The starting design was a nanobody modelled against a helix-turn-helix transcriptional regulator from Bradyrhizobium, and it made most of its contacts through CDR3.

Target sequence: MPPPPYMVNGSQIRAARAWLKLSREDLSRDSHVAVRTITTIESGQSVSPRTLADLERALRARGIDFIFENGQPTGIRGPAE

Starting nanobody: QVQLVETGGGLVQTGGSLRLSCKASGRTSRIATTGWFRQAPGKERDFVAKIIDVLGLTTYADSVKGRFTISRDNASNMVYLLMNNLKPEDTAVYYCAASEFARFDKVDPSVYTYWGQGTQVTVSS

Residues are numbered sequentially along each chain, without an antibody numbering scheme. All structures and binding effects described here were computed, and none was measured in a laboratory.

CDR3 lay along the target's strands, where binder Ala102 and Phe104 made backbone hydrogen bonds with target Ile76 and Thr74. Salt bridges joined binder Glu100 to target Arg77, and binder Arg103 and Lys106 to target Glu69. CDR1 and CDR2 reached the helical surface around target Ala15 and Trp19. Each round mutated the best design so far, called the reference, and was compared with it.

The first round put aspartate in place of Phe101, a CDR3 residue that rested against target Ile67 and Arg77. Predicted affinity was higher, and the variant became the reference. Asp101 kept the Ile67 contact and formed a salt bridge with Arg77, so the gain probably came from pairing opposite charges.

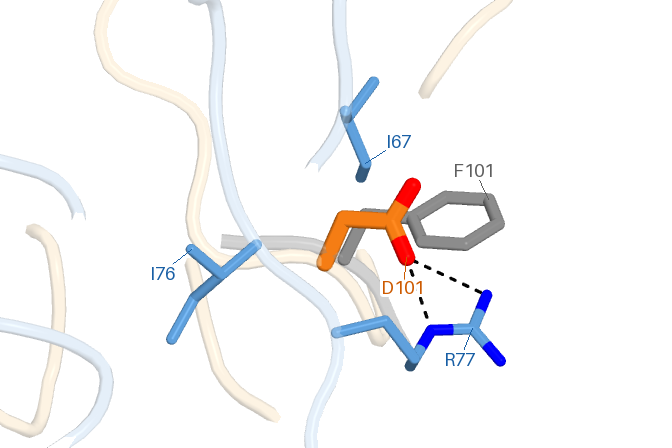
Aspartate in place of Phe101 near target Ile67, Ile76 and Arg77, with the old side chain gray, the new one orange and target residues blue. Throughout, dashed lines are the polar contacts of just the one model drawn; some don't hold up in repeat predictions, and the text doesn't count them.

Round two introduced leucine in place of Ala102 and tyrosine in place of Arg103. The alanine had hydrogen-bonded to the backbone of target Ile76, and the arginine had paired with target Glu69. The pair came out far ahead in the prediction, and both mutations were carried forward. Leu102 kept the backbone bond and added side-chain contact with Ile76, while Tyr103 lay against target Ile67 and Thr74. In CDR1, Arg30 gained a hydrogen bond to the backbone of target Pro79, though it also neared the like charge of Arg77. Better coverage of the strands' nonpolar surface may explain the gain, but this round could not divide the credit.

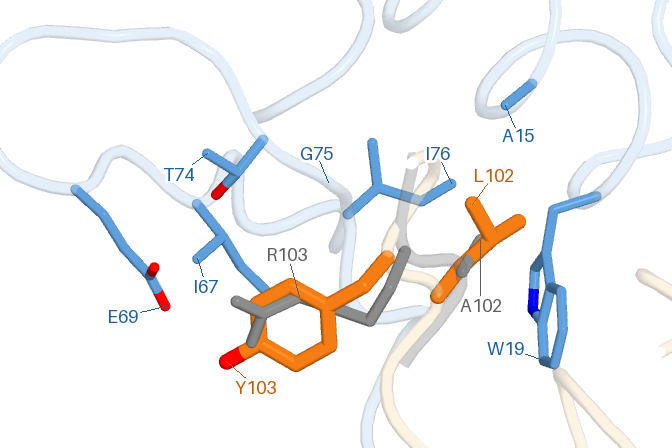
Leucine in place of Ala102 and tyrosine in place of Arg103, with target residues including Ile67, Glu69, Thr74 and Ile76.

Round three tried tryptophan in place of Leu102, which touched target Ile76 through both backbone and side chain. The variant was expected to be a much weaker binder and was dropped. It could not be placed reliably on the target, leaving no contacts to explain the loss.

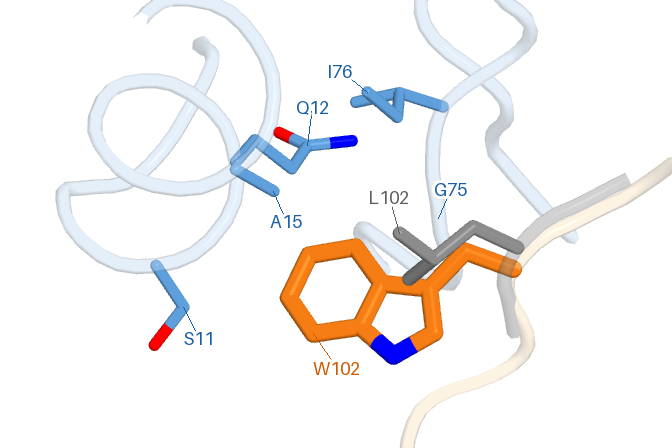
Tryptophan in place of Leu102, with target Ala15, Gly75 and Ile76.

In round four, phenylalanine in place of Leu102 changed the same contact with target Ile76. This scored far below the reference in the prediction, again without a dependable binding position. Leucine stayed, as this version of the nanobody seemed to accommodate an aromatic ring poorly there.

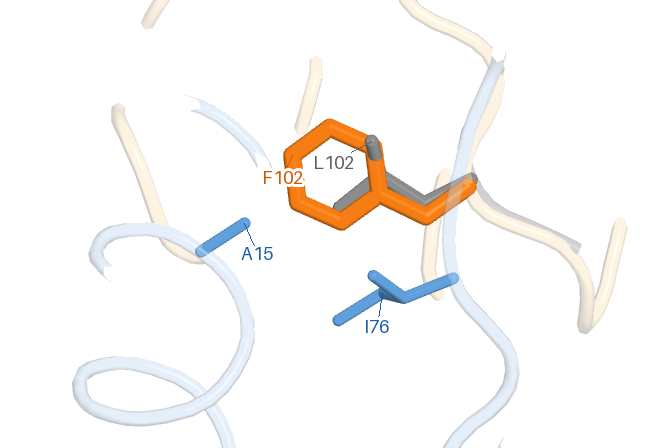
Phenylalanine in place of Leu102, with target Ala15 and Ile76.

Round five combined phenylalanine in place of Asp101, the partner of target Arg77, with tryptophan in place of Leu102, beside target Ile76. The combination was predicted to weaken binding greatly and was discarded. The modelled complex was uncertain, so restoring Phe101 had not been enough to accommodate the tryptophan.

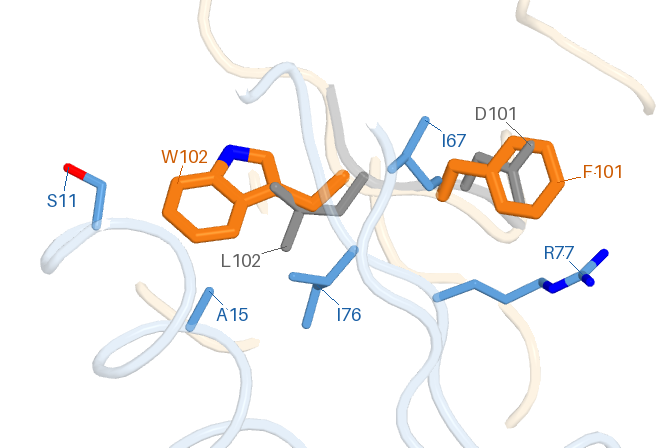
Phenylalanine in place of Asp101 and tryptophan in place of Leu102, with target Ile67, Ile76 and Arg77.

Round six moved to CDR1, with arginine in place of Ser29, which only grazed target Trp19 in the reference. Predicted affinity was essentially unchanged, and serine was retained. Arg29 did form a salt bridge with Glu81, at the end of the target chain. A charge pair in such a location may gain little over contact with water.

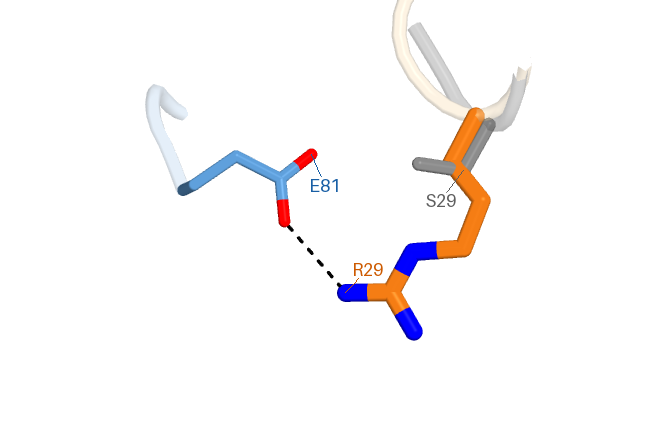
Arginine in place of Ser29, with target Glu81.

Round seven tested arginine in place of Phe104. This CDR3 residue sat between the target's helix (Ser11, Gln12 and Ala15) and strand (Thr74 and Gly75), with a backbone bond to Thr74. The mutant fell far behind in the prediction and was set aside. No reliable complex emerged, plausibly because a flexible, charged side chain could not fill the ring's niche.

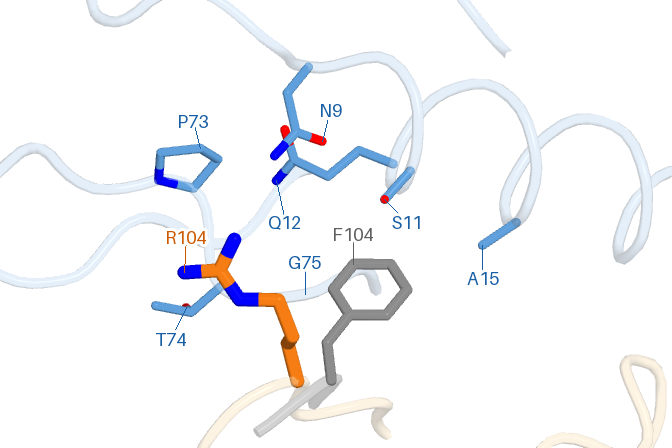
Arginine in place of Phe104, laid onto the earlier design's pose, with target Ser11, Gln12, Ala15, Thr74 and Gly75.

Round eight used phenylalanine in place of Asp101, tryptophan in place of Leu102 and arginine in place of Lys106. The old residues contacted target Ile67 and Arg77, Ile76, and Glu69, respectively. Predicted affinity was much lower, and none was kept. The binding position was unresolved, as it had been with the first two mutations alone, so little could be learned about Arg106.

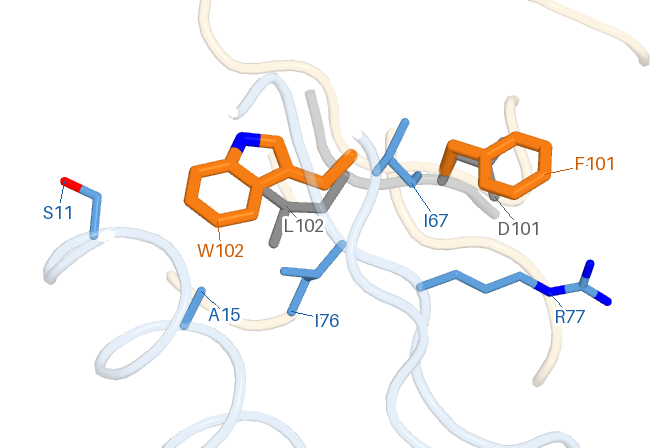
Phenylalanine in place of Asp101 and tryptophan in place of Leu102, with target Ala15, Ile67, Ile76 and Arg77.

Round nine paired lysine in place of Asp53, a CDR2 residue without persistent target contact, with phenylalanine in place of Asp101, which touched target Ile67 and Arg77. The variant came out about level in the prediction, and the reference stood. Lys53 made no lasting contact either, and Phe101 leaned on Ile67 and Arg77 without the salt bridge. Binder Leu102 reached target Trp19, while Arg30 lost its bond to target Pro79. The mutations could have been individually neutral or could have offset each other.

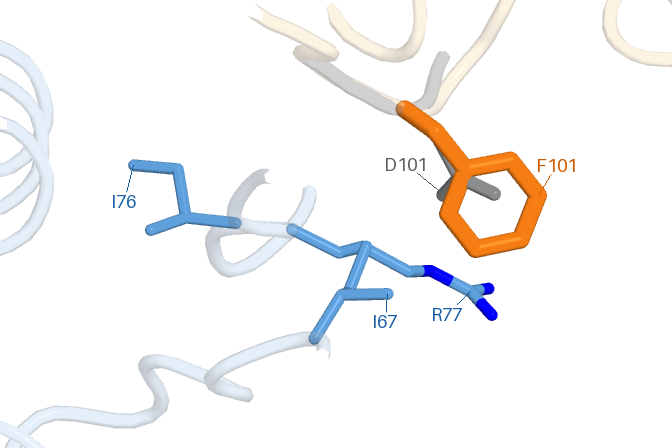
Phenylalanine in place of Asp101, with target Ile67, Ile76 and Arg77.

Round ten made a single mutation, lysine in place of Asp53, which still had no regular partner on the target. This was predicted to strengthen binding, and it gave a new reference. Lys53 remained without steady contact, while binder Ser29 met target Glu81 and the Arg30 bond to Pro79 disappeared. These contacts did not clearly explain the gain, though removing a negative charge may have suited the target's acidic tail. Comparison with round nine suggested that aspartate was preferable to phenylalanine at 101 in this background.

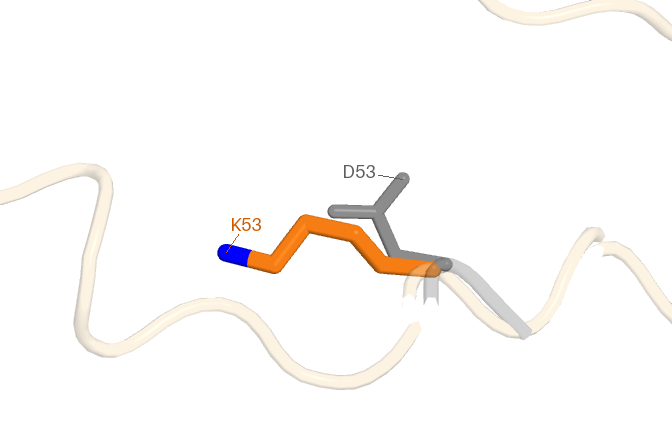
Lysine in place of Asp53, with no target residue close enough to be drawn.

Round eleven brought together valine in place of Ile52, phenylalanine in place of Asp101 and tryptophan in place of Leu102. Ile52, in CDR2, had no consistent target contact, whereas Asp101 met target Ile67 and Arg77 and Leu102 met Ile76. The variant came out ahead in the prediction, and all three mutations entered the reference. Trp102 kept the backbone bond and stretched from Ile76 to target Ala15 and Trp19, and Phe101 lay against Ile67 and Arg77. Val52 stayed off the target, binder Leu55 shifted from target Arg14 and Ala15 to Ala18, and Arg30 left target Ala80. The same CDR3 pair had fared badly in round five, so Val52, Lys53 or both probably allowed the large ring to settle.

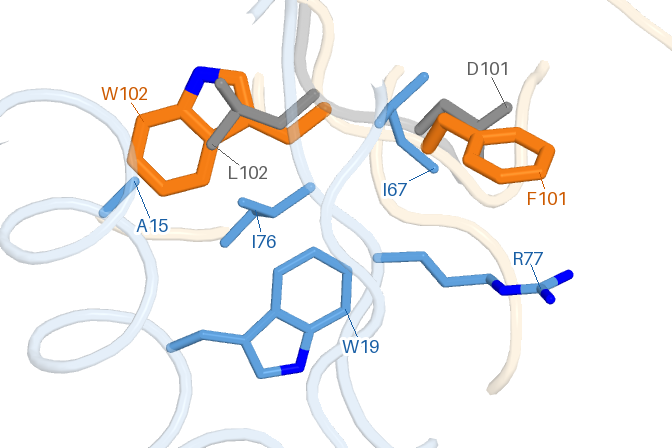
Phenylalanine in place of Asp101 and tryptophan in place of Leu102, with target Ala15, Trp19, Ile67, Ile76 and Arg77.

Round twelve examined leucine in place of Tyr103, which by now covered target Ile67 and Thr74 and hydrogen-bonded to Glu69. A much weaker binder was expected from this mutation, so tyrosine stayed. Leu103 only brushed Thr74, apparently lacking both the reach of the ring and a polar tip.

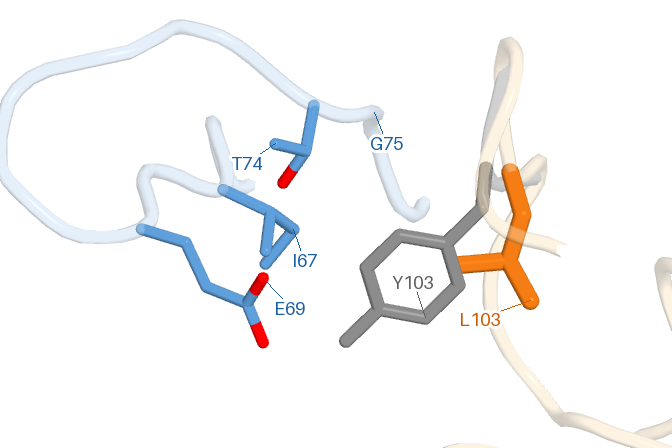
Leucine in place of Tyr103, with target Ile67, Glu69 and Thr74.

Round thirteen placed methionine in place of Ala32, a CDR1 residue against target Trp19. Predicted affinity dropped sharply, and the mutation was rejected. Met32 touched target Ile76 and Arg77 as well as Trp19, and binder Arg30 regained Ala80. The added contacts did not account for the loss, although the longer side chain may have crowded a space that suited alanine.

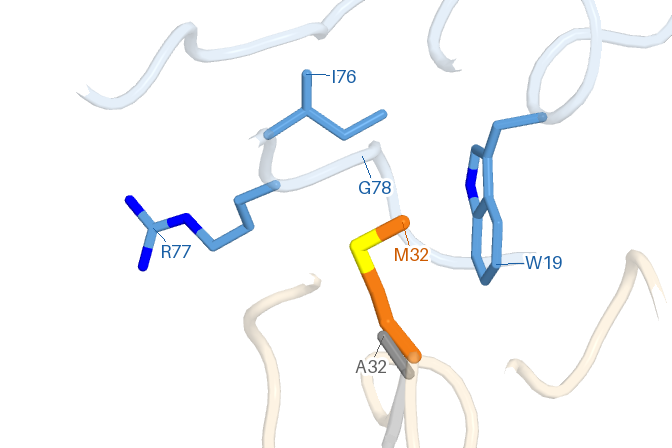
Methionine in place of Ala32, with target Trp19, Ile76 and Arg77.

In round fourteen, threonine in place of Phe104 altered the residue lodged between the target's helix and strand. It scored far below the reference in the prediction and was not kept. The model gave no trustworthy placement, and threonine was probably too small to fill the site.

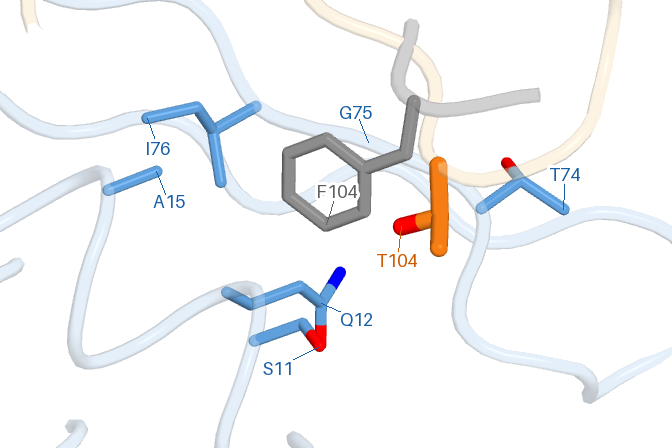
Threonine in place of Phe104, with target Ser11, Gln12, Ala15, Thr74 and Gly75.

Round fifteen tried tyrosine in place of Phe104, at the same site beside target Ser11, Gln12 and Gly75. This too was predicted to weaken binding greatly, and phenylalanine remained. The complex was again uncertain. Since tyrosine adds only a hydroxyl, the niche seemed to have little tolerance for extra length or polarity.

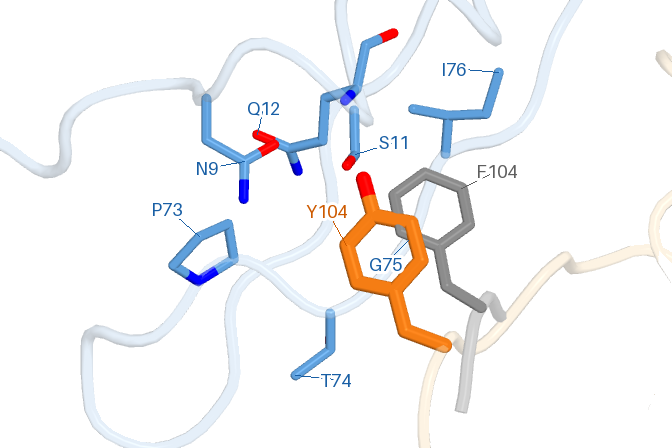
Tyrosine in place of Phe104, with target Asn9, Ser11, Gln12, Thr74 and Gly75.

Round sixteen put arginine in place of Tyr103, returning the starting residue to the position facing target Ile67, Glu69 and Thr74. The reversion came out far behind in the prediction and was dropped. Arg103 formed a salt bridge with Glu69 and a hydrogen bond with Thr74 but missed Ile67, and binder Asp105 moved near the like charge of Glu69. The ring's coverage of Ile67 appeared to be worth more than the charge pair.

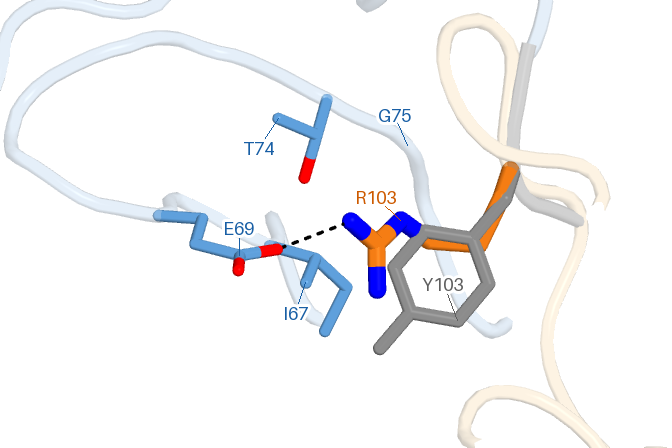
Arginine in place of Tyr103, with target Ile67, Glu69 and Thr74.

Round seventeen combined methionine in place of Val54, a CDR2 residue against target Ala18 and Trp19, with isoleucine in place of Glu100, which paired with target Arg77. Predicted affinity was far lower, and the reference was unchanged. Met54 exchanged Ala18 for Glu81, Ile100 hardly reached Arg77, and binder Trp102 lost target Trp19, though Arg30 picked up Ala80. Either the missing salt bridge or the disturbed helix contacts could have been responsible.

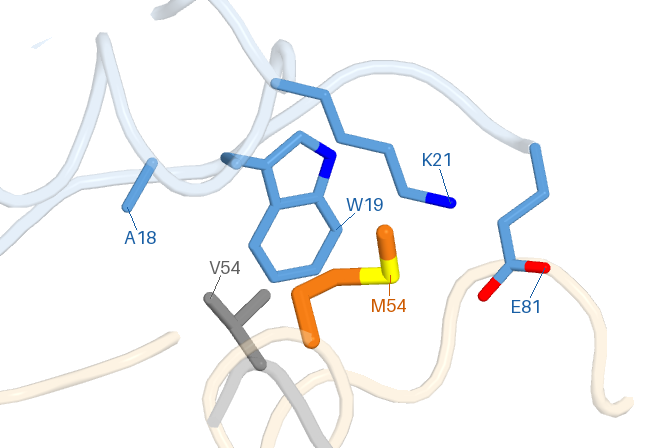
Methionine in place of Val54, with target Ala18, Trp19, Lys21 and Glu81.

Round eighteen introduced isoleucine in place of Phe101, which lay on target Ile67 and Arg77, and serine in place of Phe104, which filled the niche between helix and strand. The variant was expected to bind much more weakly and was discarded. Ile101 retained only Arg77, and Ser104 only the backbone bond to Thr74. The nanobody shifted, bringing Arg30 to target Gly78 and Pro79 while separating Glu100 from Arg77 and Trp102 from Trp19. Emptying the niche was a likely contributor, although neither mutation was tested alone.

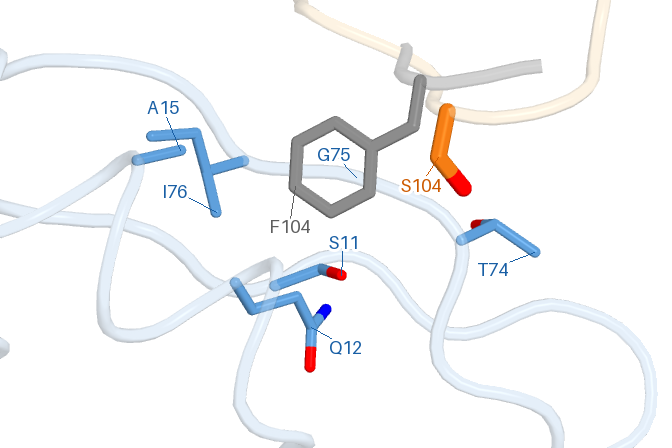
Serine in place of Phe104, with target Ser11, Gln12, Ala15, Thr74 and Gly75.

The best design overall came from round eleven, and its predicted affinity was far higher than that of the start. It carried Val52, Lys53, Trp102 and Tyr103, with position 101 back at phenylalanine. Its interface was modelled with confidence and showed Lys53 in a salt bridge with target Glu81.

Final nanobody: QVQLVETGGGLVQTGGSLRLSCKASGRTSRIATTGWFRQAPGKERDFVAKIVKVLGLTTYADSVKGRFTISRDNASNMVYLLMNNLKPEDTAVYYCAASEFWYFDKVDPSVYTYWGQGTQVTVSS

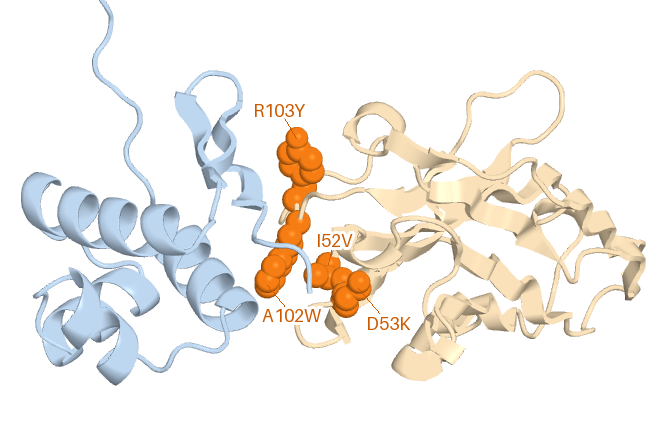
The whole final complex, with the target pale blue, the binder pale orange and side chains that differ from the start as orange spheres.

For this target, the predictions favored a CDR3 that hydrogen-bonded to the backbone of Thr74 and Ile76 and covered the surrounding surface with well-fitted rings. Binder position 104 called for phenylalanine between helix and strand, and position 103 for tyrosine spanning target Ile67, Glu69 and Thr74. Position 102 suited a hydrophobic side chain against Ile76, with tryptophan favored only in the design that also had Val52 and Lys53. At 101, aspartate was preferred beside alanine or leucine at 102, while phenylalanine served in the best design. Around this core, that design matched charges, with Glu100 opposite target Arg77, Lys106 opposite Glu69 and Lys53 opposite Glu81, and kept compact Ala32 and Val54 against Trp19.

The predictions argued against every tested replacement of Phe104 or Tyr103, against methionine at 32, and against changing Val54 and Glu100 together to methionine and isoleucine. They also showed that an added salt bridge or contact did not guarantee a gain, and that a large side chain had to be judged together with the rest of the binder.